Our target is a polymerase beta nucleotidyltransferase domain-containing protein from Conservatibacter flavescens, possibly just one domain of it. The site we are looking at is a helix, together with the loop and short stretch of strand that follow it.

Here is the target sequence: MMFGLTQRVIDKINTVFMAYPEVEKVIIYGSRAKGTFREGSDIDLAMIGEHLNENLRSRIYWQLDDLDTPYLFDLSLLSSITNEKLIADIKRDGQPFYIKNKENE

The binder is an antibody Fv, and it starts out like this: VH: EVQLVESGGGLIQPGGSLRLSCAASGLTLSRYAMHWVRQAPGKGLEWVSVLFRAGDTYYADSVKGRFTISRNNSKNTLYLQMNSLRAEDTAIYYCARNLNLALDSWGQGTLVTVSS VL: DIQMTQSPSSVSASVGDRVTITCRASQGIDTSLAWYQQKPGKAPQLLIYAASTLQSGVPPRFSGSGSGTDFTLTITSLQPEDFASYYCQQSYSGPELTFGGGTKVEIK

The two are predicted to dock like this:
């Protein structure tokens, strides 16, 4: 288990990201990245990619929401976050969740 | 069995307000994204709004600022608050469950007529 | 906005006929397309999602195909209960759903 999630759940989430070549990297942050999570804690994710935009974020969010998991998602574009405290928290505590495979390019 | 039952439709004058309800049985509403879709008499289907599981809401441009989607989890009921109604809002309103990026369960609809 | 254009707007057919309905998206939507049947005075019912996956309980005479921009619903042997209106719907553009204008299948 990573971040308090089974590999099955992680695989479901990453299958969504793999469908979008614009998604270069995803950072998990918040309680699951810090290890302070409870069983029902949300999954907080920030996406990185030069060609990501709000339309793509919203479409990816919908697909995550549609997954057969008990978890709620908070999905953002890292480049769009303006809250300075949140940016600092992600830099301090954030961990890689998904990295686009460069060898498959 | 999954059932969705809309109510609260009726005849209203332009500028008026109505609140539609969608009572669910056989499913827990908060586990699914839920939609409102409308159909004007003799016309096609038009998407109105969605409420996602986490509470995010989105609206068609034609209703944005006038309509509000919400739910009460303890009553297992979805709502559509419709304000500043116009003649073009006349339609049968359906609630529907989102599953597999499609609307797999629909209510029977409730008619809203906006006429002087 | 992604526009969905259905054709034909209506078709007259007899029981036993093969009926083909098309739906074109104004831009690529991969396989993010659903088909619905609506009988007069009734709510729509889901037939097909993900372009080609039959919803549980839908008769196998219904099939869907296509990807990208061009999609087809086919009824291989029309039955009396199949006289209805049919709608496509895209789910590619994020939270918004867009429906096609509908196709009415009528008895000849």
């Amino acid at each position: 288990m990573m971040f308090g999630l089974t590999q099955r759940v992680i695989d479901k989430i990453n299958t969504v990201f793999m469908a979008y070549p614009e998604v270069e990297k995803v950072i998990i942050y918040g309680s699951r990245a810090k290890g302070t999570f409870r069983e029902g804690s949300d999954i907080d994710l920030a996406m990185i990619g030069e060609h990501l935009n709000e339309n793509l974020r919203s479409r990816i969010y919908w697909q995550l929401d549609d997954l057969d998991t008990p978890y709620l998602f908070d999905l953002s574009l890292l480049s769009s976050i303006t809250n300075e405290k949140l940016i600092a928290d992600i830099k301090r505590d954030g961990q890689p969740f998904y990295i686009k495979n460069k060898e498959n390019e | 069995e999954v059932q969705l039952v809309e109510s609260g439709g009726g005849l209203i004058q332009p500028g008026g307000s109505l609140r539609l309800s969608c009572a669910a049985s056989g499913l827990t509403l908060s586990r699914y994204a839920m939609h409102w879709v409308r159909q004007a008499p003799g016309k096609g289907l038009e998407w109105v709004s969605v409420l996602f599981r986490a509470g995010d809401t989105y609206y068609a441009d034609s209703v944005k600022g006038r309509f509000t989607i919400s739910r009460n989890n303890s009553k297992n009921t979805l709502y559509l608050q419709m304000n500043s109604l116009r003649a073009e809002d006349t339609a049968i309103y359906y609630c529907a469950r989102n599953l597999n990026l499609a609307l797999d369960s629909w209510g029977q609809g409730t008619l809203v007529t906006v006429s002087s | 906005d992604i526009q969905m254009t259905q054709s034909p707007s209506s078709v007259s057919a007899s029981v036993g006929d093969r009926v083909t309905i098309t739906c074109r998206a104004s831009q690529g939507i991969d396989t993010s397309l659903a088909w619905y049947q609506q009988k007069p005075g009734k709510a729509p019912q889901l037939l097909i999602y993900a372009a080609s996956t039959l919803q549980s309980g839908v008769p196998p005479r219904f099939s869907g195909s296509g990807s990208g921009t061009d999609f087809t619903l086919t009824i291989t042997s029309l039955q009396p209960e199949d006289f209805a209106s049919y709608y496509c719907q895209q789910s590619y553009s994020g939270p918004e759903l867009t429906f096609g204008g509908g196709t009415k299948v009528e008895i000849k």

I'll call the heavy chain HC and the light chain LC, numbering each sequentially. Residues without either label belong to the target. Every structure and binding effect I describe is computed, and none has been measured.

The target's helix presents the aromatic Y61 and W62, with N55, R57, S58, R59 and Q63 as polar neighbours and the acidic D65 and D66 at its end. Beyond these lie Y71 in the loop and L72 and F73 in the strand. In the starting model, CDR-H2 meets Y61 and D65, CDR-H3 meets D66, and CDR-L3 reaches R59, while all three loops touch W62. This is our initial working design, and each new design is built on the working design of the moment and compared with it.

Variant LC S91A, modelled against the target, shows essentially no change in affinity. This CDR-L3 serine rests against W62, and alanine does the same, so the hydroxyl seems to add little. We keep the serine.

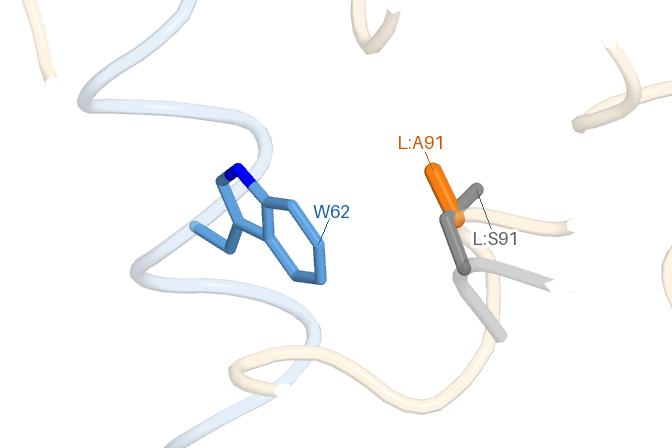
LC S91A beside the target's W62, with the old side chain in gray, the new one in orange and the target in blue. Dashes in these pictures mark polar contacts in a single prediction; the discussion ignores those that don't recur across predictions.

Swapped into the working design, the LC S91Y change does not appreciably alter predicted binding. Tyrosine also lies against W62, while the hydrogen bond from HC N98 to D66 disappears. The position apparently accepts small and large side chains without rewarding either, and serine stays.

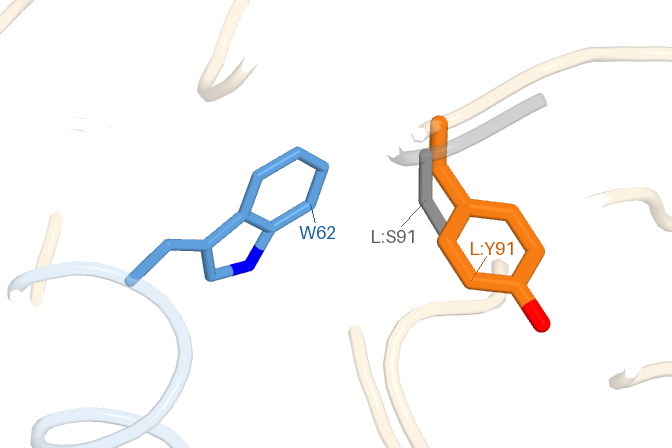
LC S91Y with the target's W62.

The LC E96Y variant is predicted to bind more tightly than the working design. Glutamate and tyrosine alike only graze W62 from CDR-L3, and HC D56 actually stops packing against Y61, so the contacts don't explain the gain. Perhaps it helps to shed a negative charge when the site carries D65 and D66. We carry LC E96Y forward.

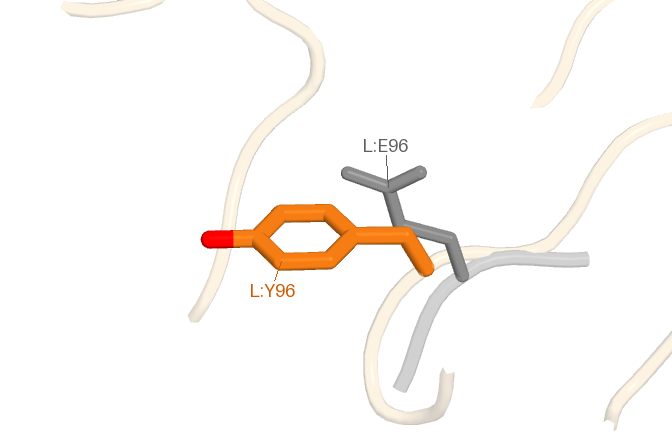
LC E96Y, with no target residue near enough to be drawn.

Variant HC A54M shows a loss in computed affinity. The alanine, in CDR-H2, sits against L72. Methionine keeps that contact and reaches on to D42 and F73, but HC D56 loses its hydrogen bond to Y61. The longer side chain may nudge the loop out of place, and touching more of the target does not make up for it. Alanine stays.

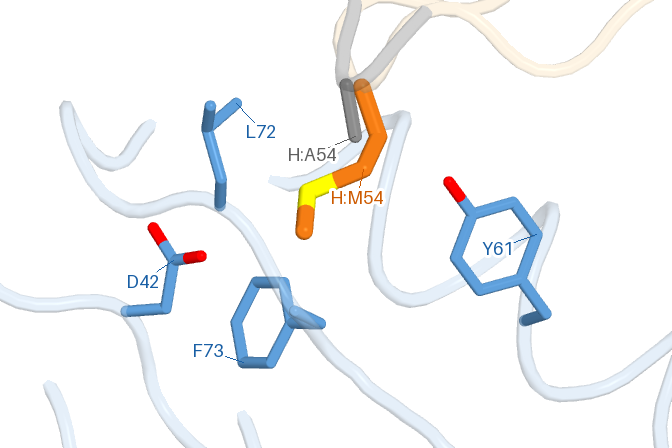
HC A54M among the target's D42, Y61, L72 and F73.

Made together, the changes HC L101W, LC I29L and LC G94A severely impair predicted binding. HC L101, in CDR-H3, had been lying against W62, Q63 and D66. LC G94 had only brushed the helix, and LC I29, in CDR-L1, had no consistent contact. The variant cannot be placed reliably on the target, so we have no new contacts to read. Tryptophan may crowd the helix, or CDR-L3 may need its glycine's flexibility, but we can't separate the effects. We keep none of them.

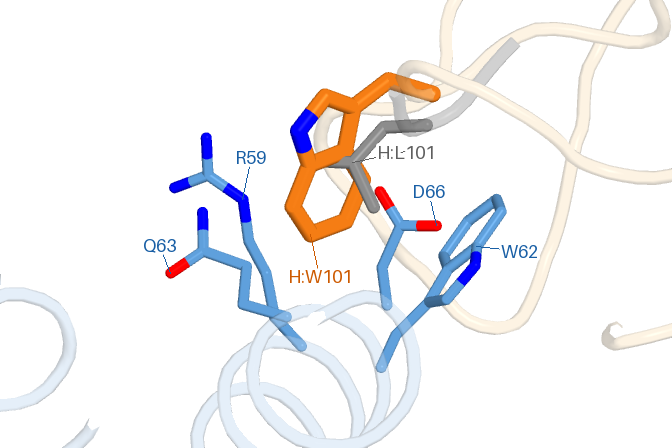
HC L101W with the target's R59, W62, Q63 and D66.

The design with HC F52P, HC L99Y and LC S32G is expected to bind less tightly than the working design. HC F52 had covered Y61, W62 and D65 from CDR-H2, whereas HC L99 only skimmed D66 and LC S32 made no lasting contact. The new binding geometry is uncertain. Proline could distort the CDR-H2 backbone, though either of the other changes might be responsible, and we drop the set.

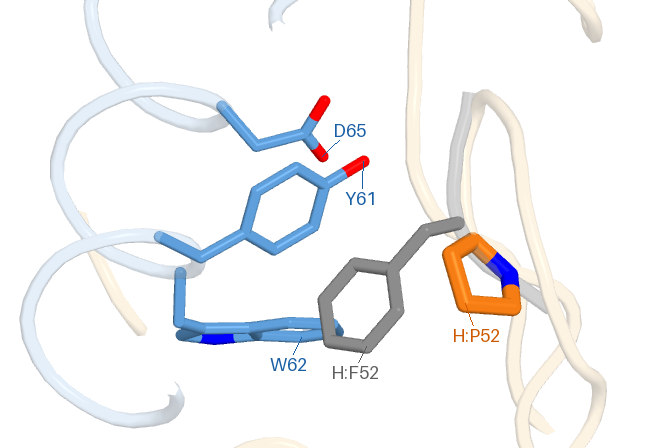
HC F52P with the target's Y61, W62 and D65.

Variant HC N100D, LC D30S and LC L97F shows a large loss in predicted affinity. Beforehand, the backbone of HC N100 hydrogen-bonds to D66, LC L97 leans on W62, and LC D30 has no regular partner. Afterwards there is no dependable model of the complex. An aspartate next to D66 would invite repulsion, and phenylalanine might crowd W62, but neither idea is tested alone. The working design stands.

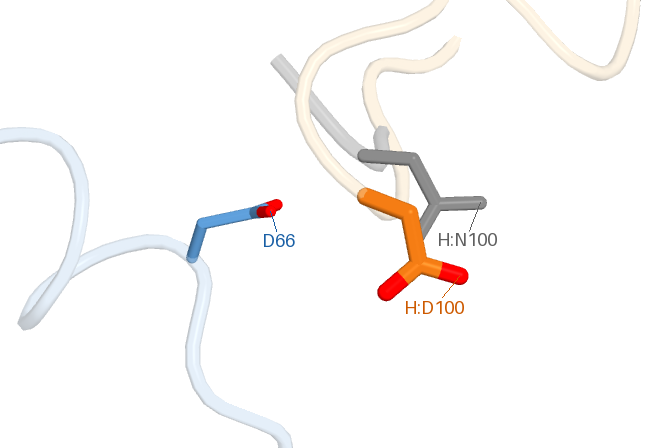
HC N100D next to the target's D66.

Introduced into the working design, HC D56F impairs modelled binding. This CDR-H2 aspartate hydrogen-bonds to Y61, which a phenylalanine side chain cannot do. You might imagine the rings stacking instead, but no convincing arrangement emerges. A small polar partner seems to suit Y61 better here, so aspartate stays.

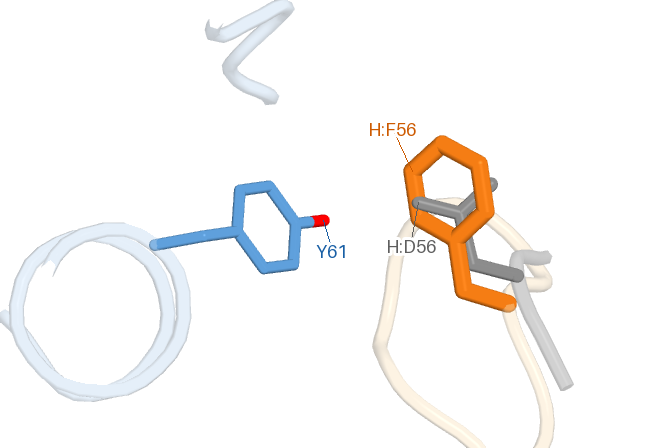
HC D56F next to the target's Y61.

The design combining HC A54S, LC D30F and LC L97I is predicted to bind far less tightly than the working design. It alters the alanine against L72 and the leucine against W62, and puts a bulky hydrophobic group at a CDR-L1 position that had no stable contact. Where this variant would sit is unclear. LC L97 has now been replaced in two heavy losses, but so has LC D30, so we can't single out either. We set these changes aside.

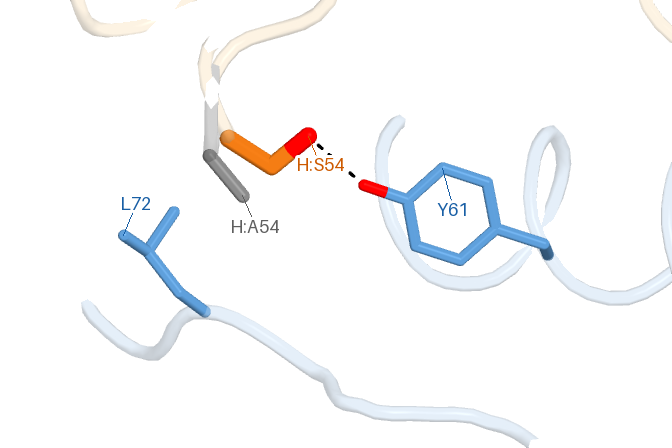
HC A54S with the target's Y61 and L72.

Variant HC R53E shows a steep drop in computed affinity. From CDR-H2, the arginine forms a salt bridge with D65, hydrogen-bonds to the backbone of D65 and Y71, and lies along D65 and L72. With glutamate, the complex has no trustworthy arrangement. The likely reason is that glutamate cannot donate those hydrogen bonds and brings like charges together. We keep arginine.

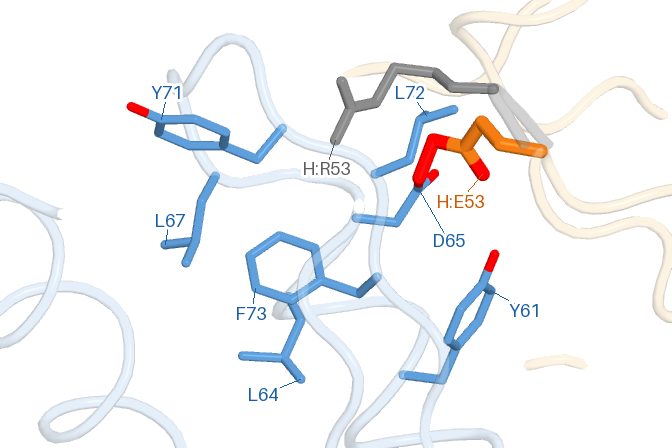
HC R53E with target residues including D65, Y71 and L72.

Placed in the working design, HC F52V leaves predicted binding about where it was. Valine keeps the contact with W62 but gives up Y61 and D65. HC D56 also loses its bond to Y61, and HC N98 and HC L101 come away from W62. In exchange, HC R31 forms a salt bridge with D68 and meets P70, while HC Y32 hydrogen-bonds to D68. These gains and losses seem to cancel, and phenylalanine stays.

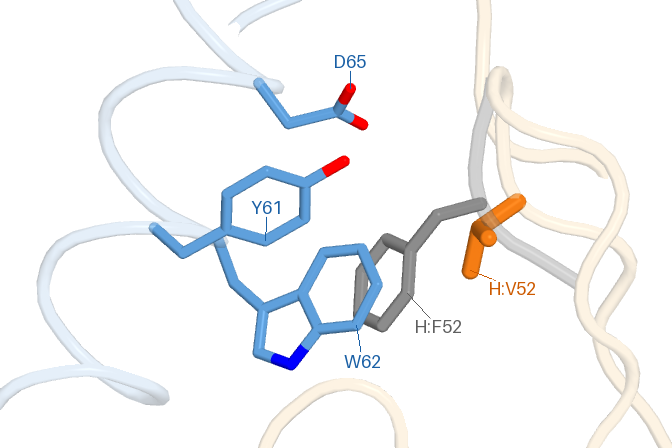
HC F52V with the target's Y61, W62 and D65.

The design with HC F52L, LC S32Y and LC P95K is predicted to bind much more tightly than the working design. Leucine holds on to Y61 and D65 but releases W62. In CDR-L1, where serine had no steady partner, tyrosine lies against Q63 and hydrogen-bonds to it. In CDR-L3, where proline only brushed S58 and W62, lysine hydrogen-bonds to N55.

The surroundings adjust too. HC V50 now meets W62 as HC N98, HC L101 and LC S91 leave it. HC D56 packs against Y61 again, and the backbone of HC R53 bonds to D65. Longer light-chain side chains reaching the helix's polar groups could account for the gain, but no change is isolated, so we credit the set and carry it all forward.

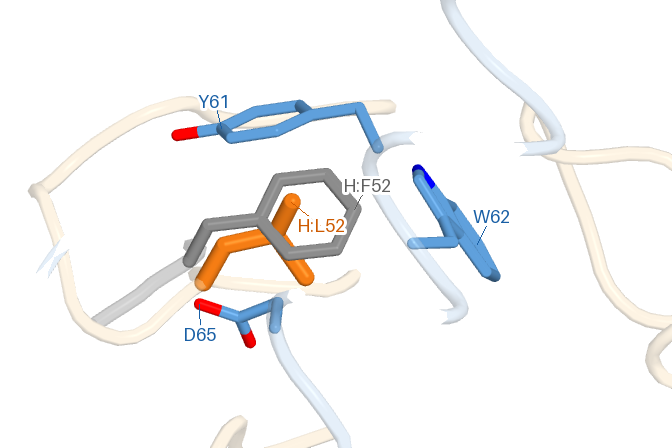
HC F52L with the target's Y61, W62 and D65.

Variant LC S93G shows a large loss in modelled affinity. This CDR-L3 serine only skims N55 and R59, and glycine makes no consistent contact. Yet across the interface, HC L52 leaves D65, HC A54 leaves L72 and HC Y58 leaves W62, although HC H35 moves onto W62. A glycine right beside LC G94 may loosen the loop enough to shift the whole fit. We keep serine.

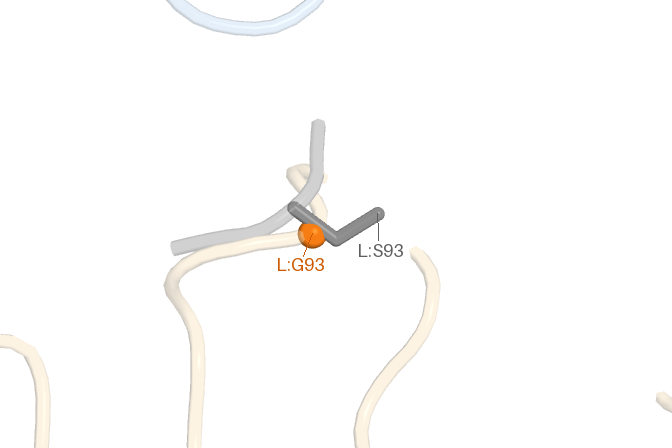
LC S93G, with no target residue within drawing range.

Swapped into the working design, LC Y96Q boosts predicted binding. Glutamine, like tyrosine, makes only glancing contact with W62, and LC Y92 loses a hydrogen bond to R59, so the contacts again offer no explanation. Both replacements for the original glutamate are neutral, which fits the idea about charge without telling us why glutamine beats tyrosine. We carry glutamine forward.

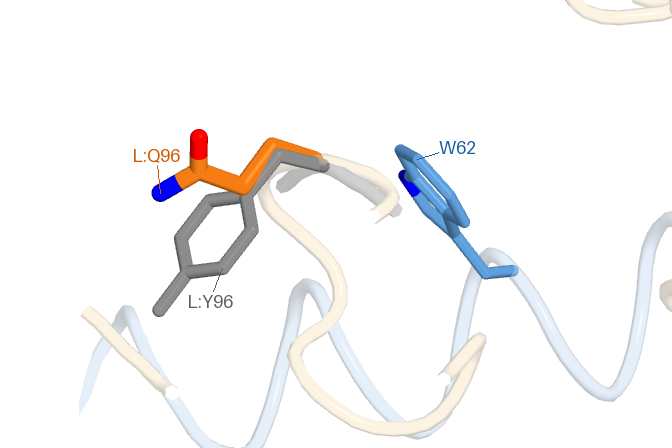
LC Y96Q near the target's W62.

The HC Y58L variant is expected to bind far less tightly than the working design. This CDR-H2 tyrosine, which started out bonded to R57, by now hydrogen-bonds to the target's S58 and rests against W62. Leucine still touches W62 but cannot make the hydrogen bond, and HC L101 slips off Q63. A hydrophobic contact alone appears insufficient here, so tyrosine stays.

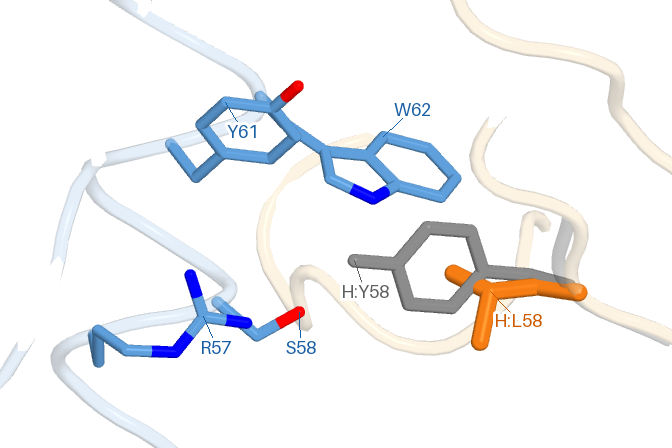
HC Y58L with the target's R57, S58, Y61 and W62.

That leaves the design that introduced LC Y96Q as the best overall. Relative to the start it carries HC F52L, LC S32Y, LC P95K and LC E96Q, and it is predicted to bind far more tightly, with a confidently modelled interface.

Here is its sequence: VH: EVQLVESGGGLIQPGGSLRLSCAASGLTLSRYAMHWVRQAPGKGLEWVSVLLRAGDTYYADSVKGRFTISRNNSKNTLYLQMNSLRAEDTAIYYCARNLNLALDSWGQGTLVTVSS VL: DIQMTQSPSSVSASVGDRVTITCRASQGIDTYLAWYQQKPGKAPQLLIYAASTLQSGVPPRFSGSGSGTDFTLTITSLQPEDFASYYCQQSYSGKQLTFGGGTKVEIK

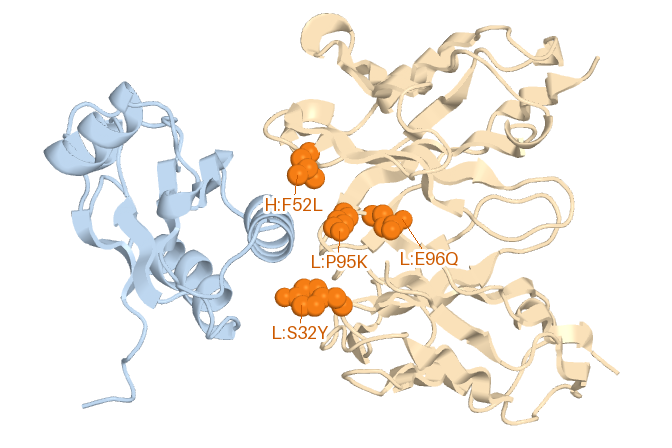
The whole final complex, with the target in pale blue, the binder in pale orange and side chains that differ from the start as orange spheres.

So what does this target want from a binder? The predictions favor a CDR-H2 that combines packing with well-placed polar groups: arginine at HC 53 for D65 and the nearby backbone, aspartate at HC 56 for Y61, and tyrosine at HC 58 for S58 and W62. Around these they favor hydrophobic side chains at HC 50 and HC 52, and a small alanine at HC 54. In the best model, CDR-H3 holds D66 through HC N98 and the backbone of HC N100 and HC L101.

On the light chain, they favor tyrosine at LC 32 for Q63 and lysine at LC 95 for N55, with the caveat that these were tried only together and with HC F52L. They also favor a neutral residue at LC 96, preferably glutamine, while LC 91 is tolerant. The backbone of LC Y92 and LC G94 bonds to the helix, which suggests preserving the shape of CDR-L3.

Finally, the predictions argue against an acidic residue facing D65, methionine's bulk at HC 54, purely hydrophobic replacements at HC 56 or HC 58, and glycine at LC 93, even though that position hardly touches the target.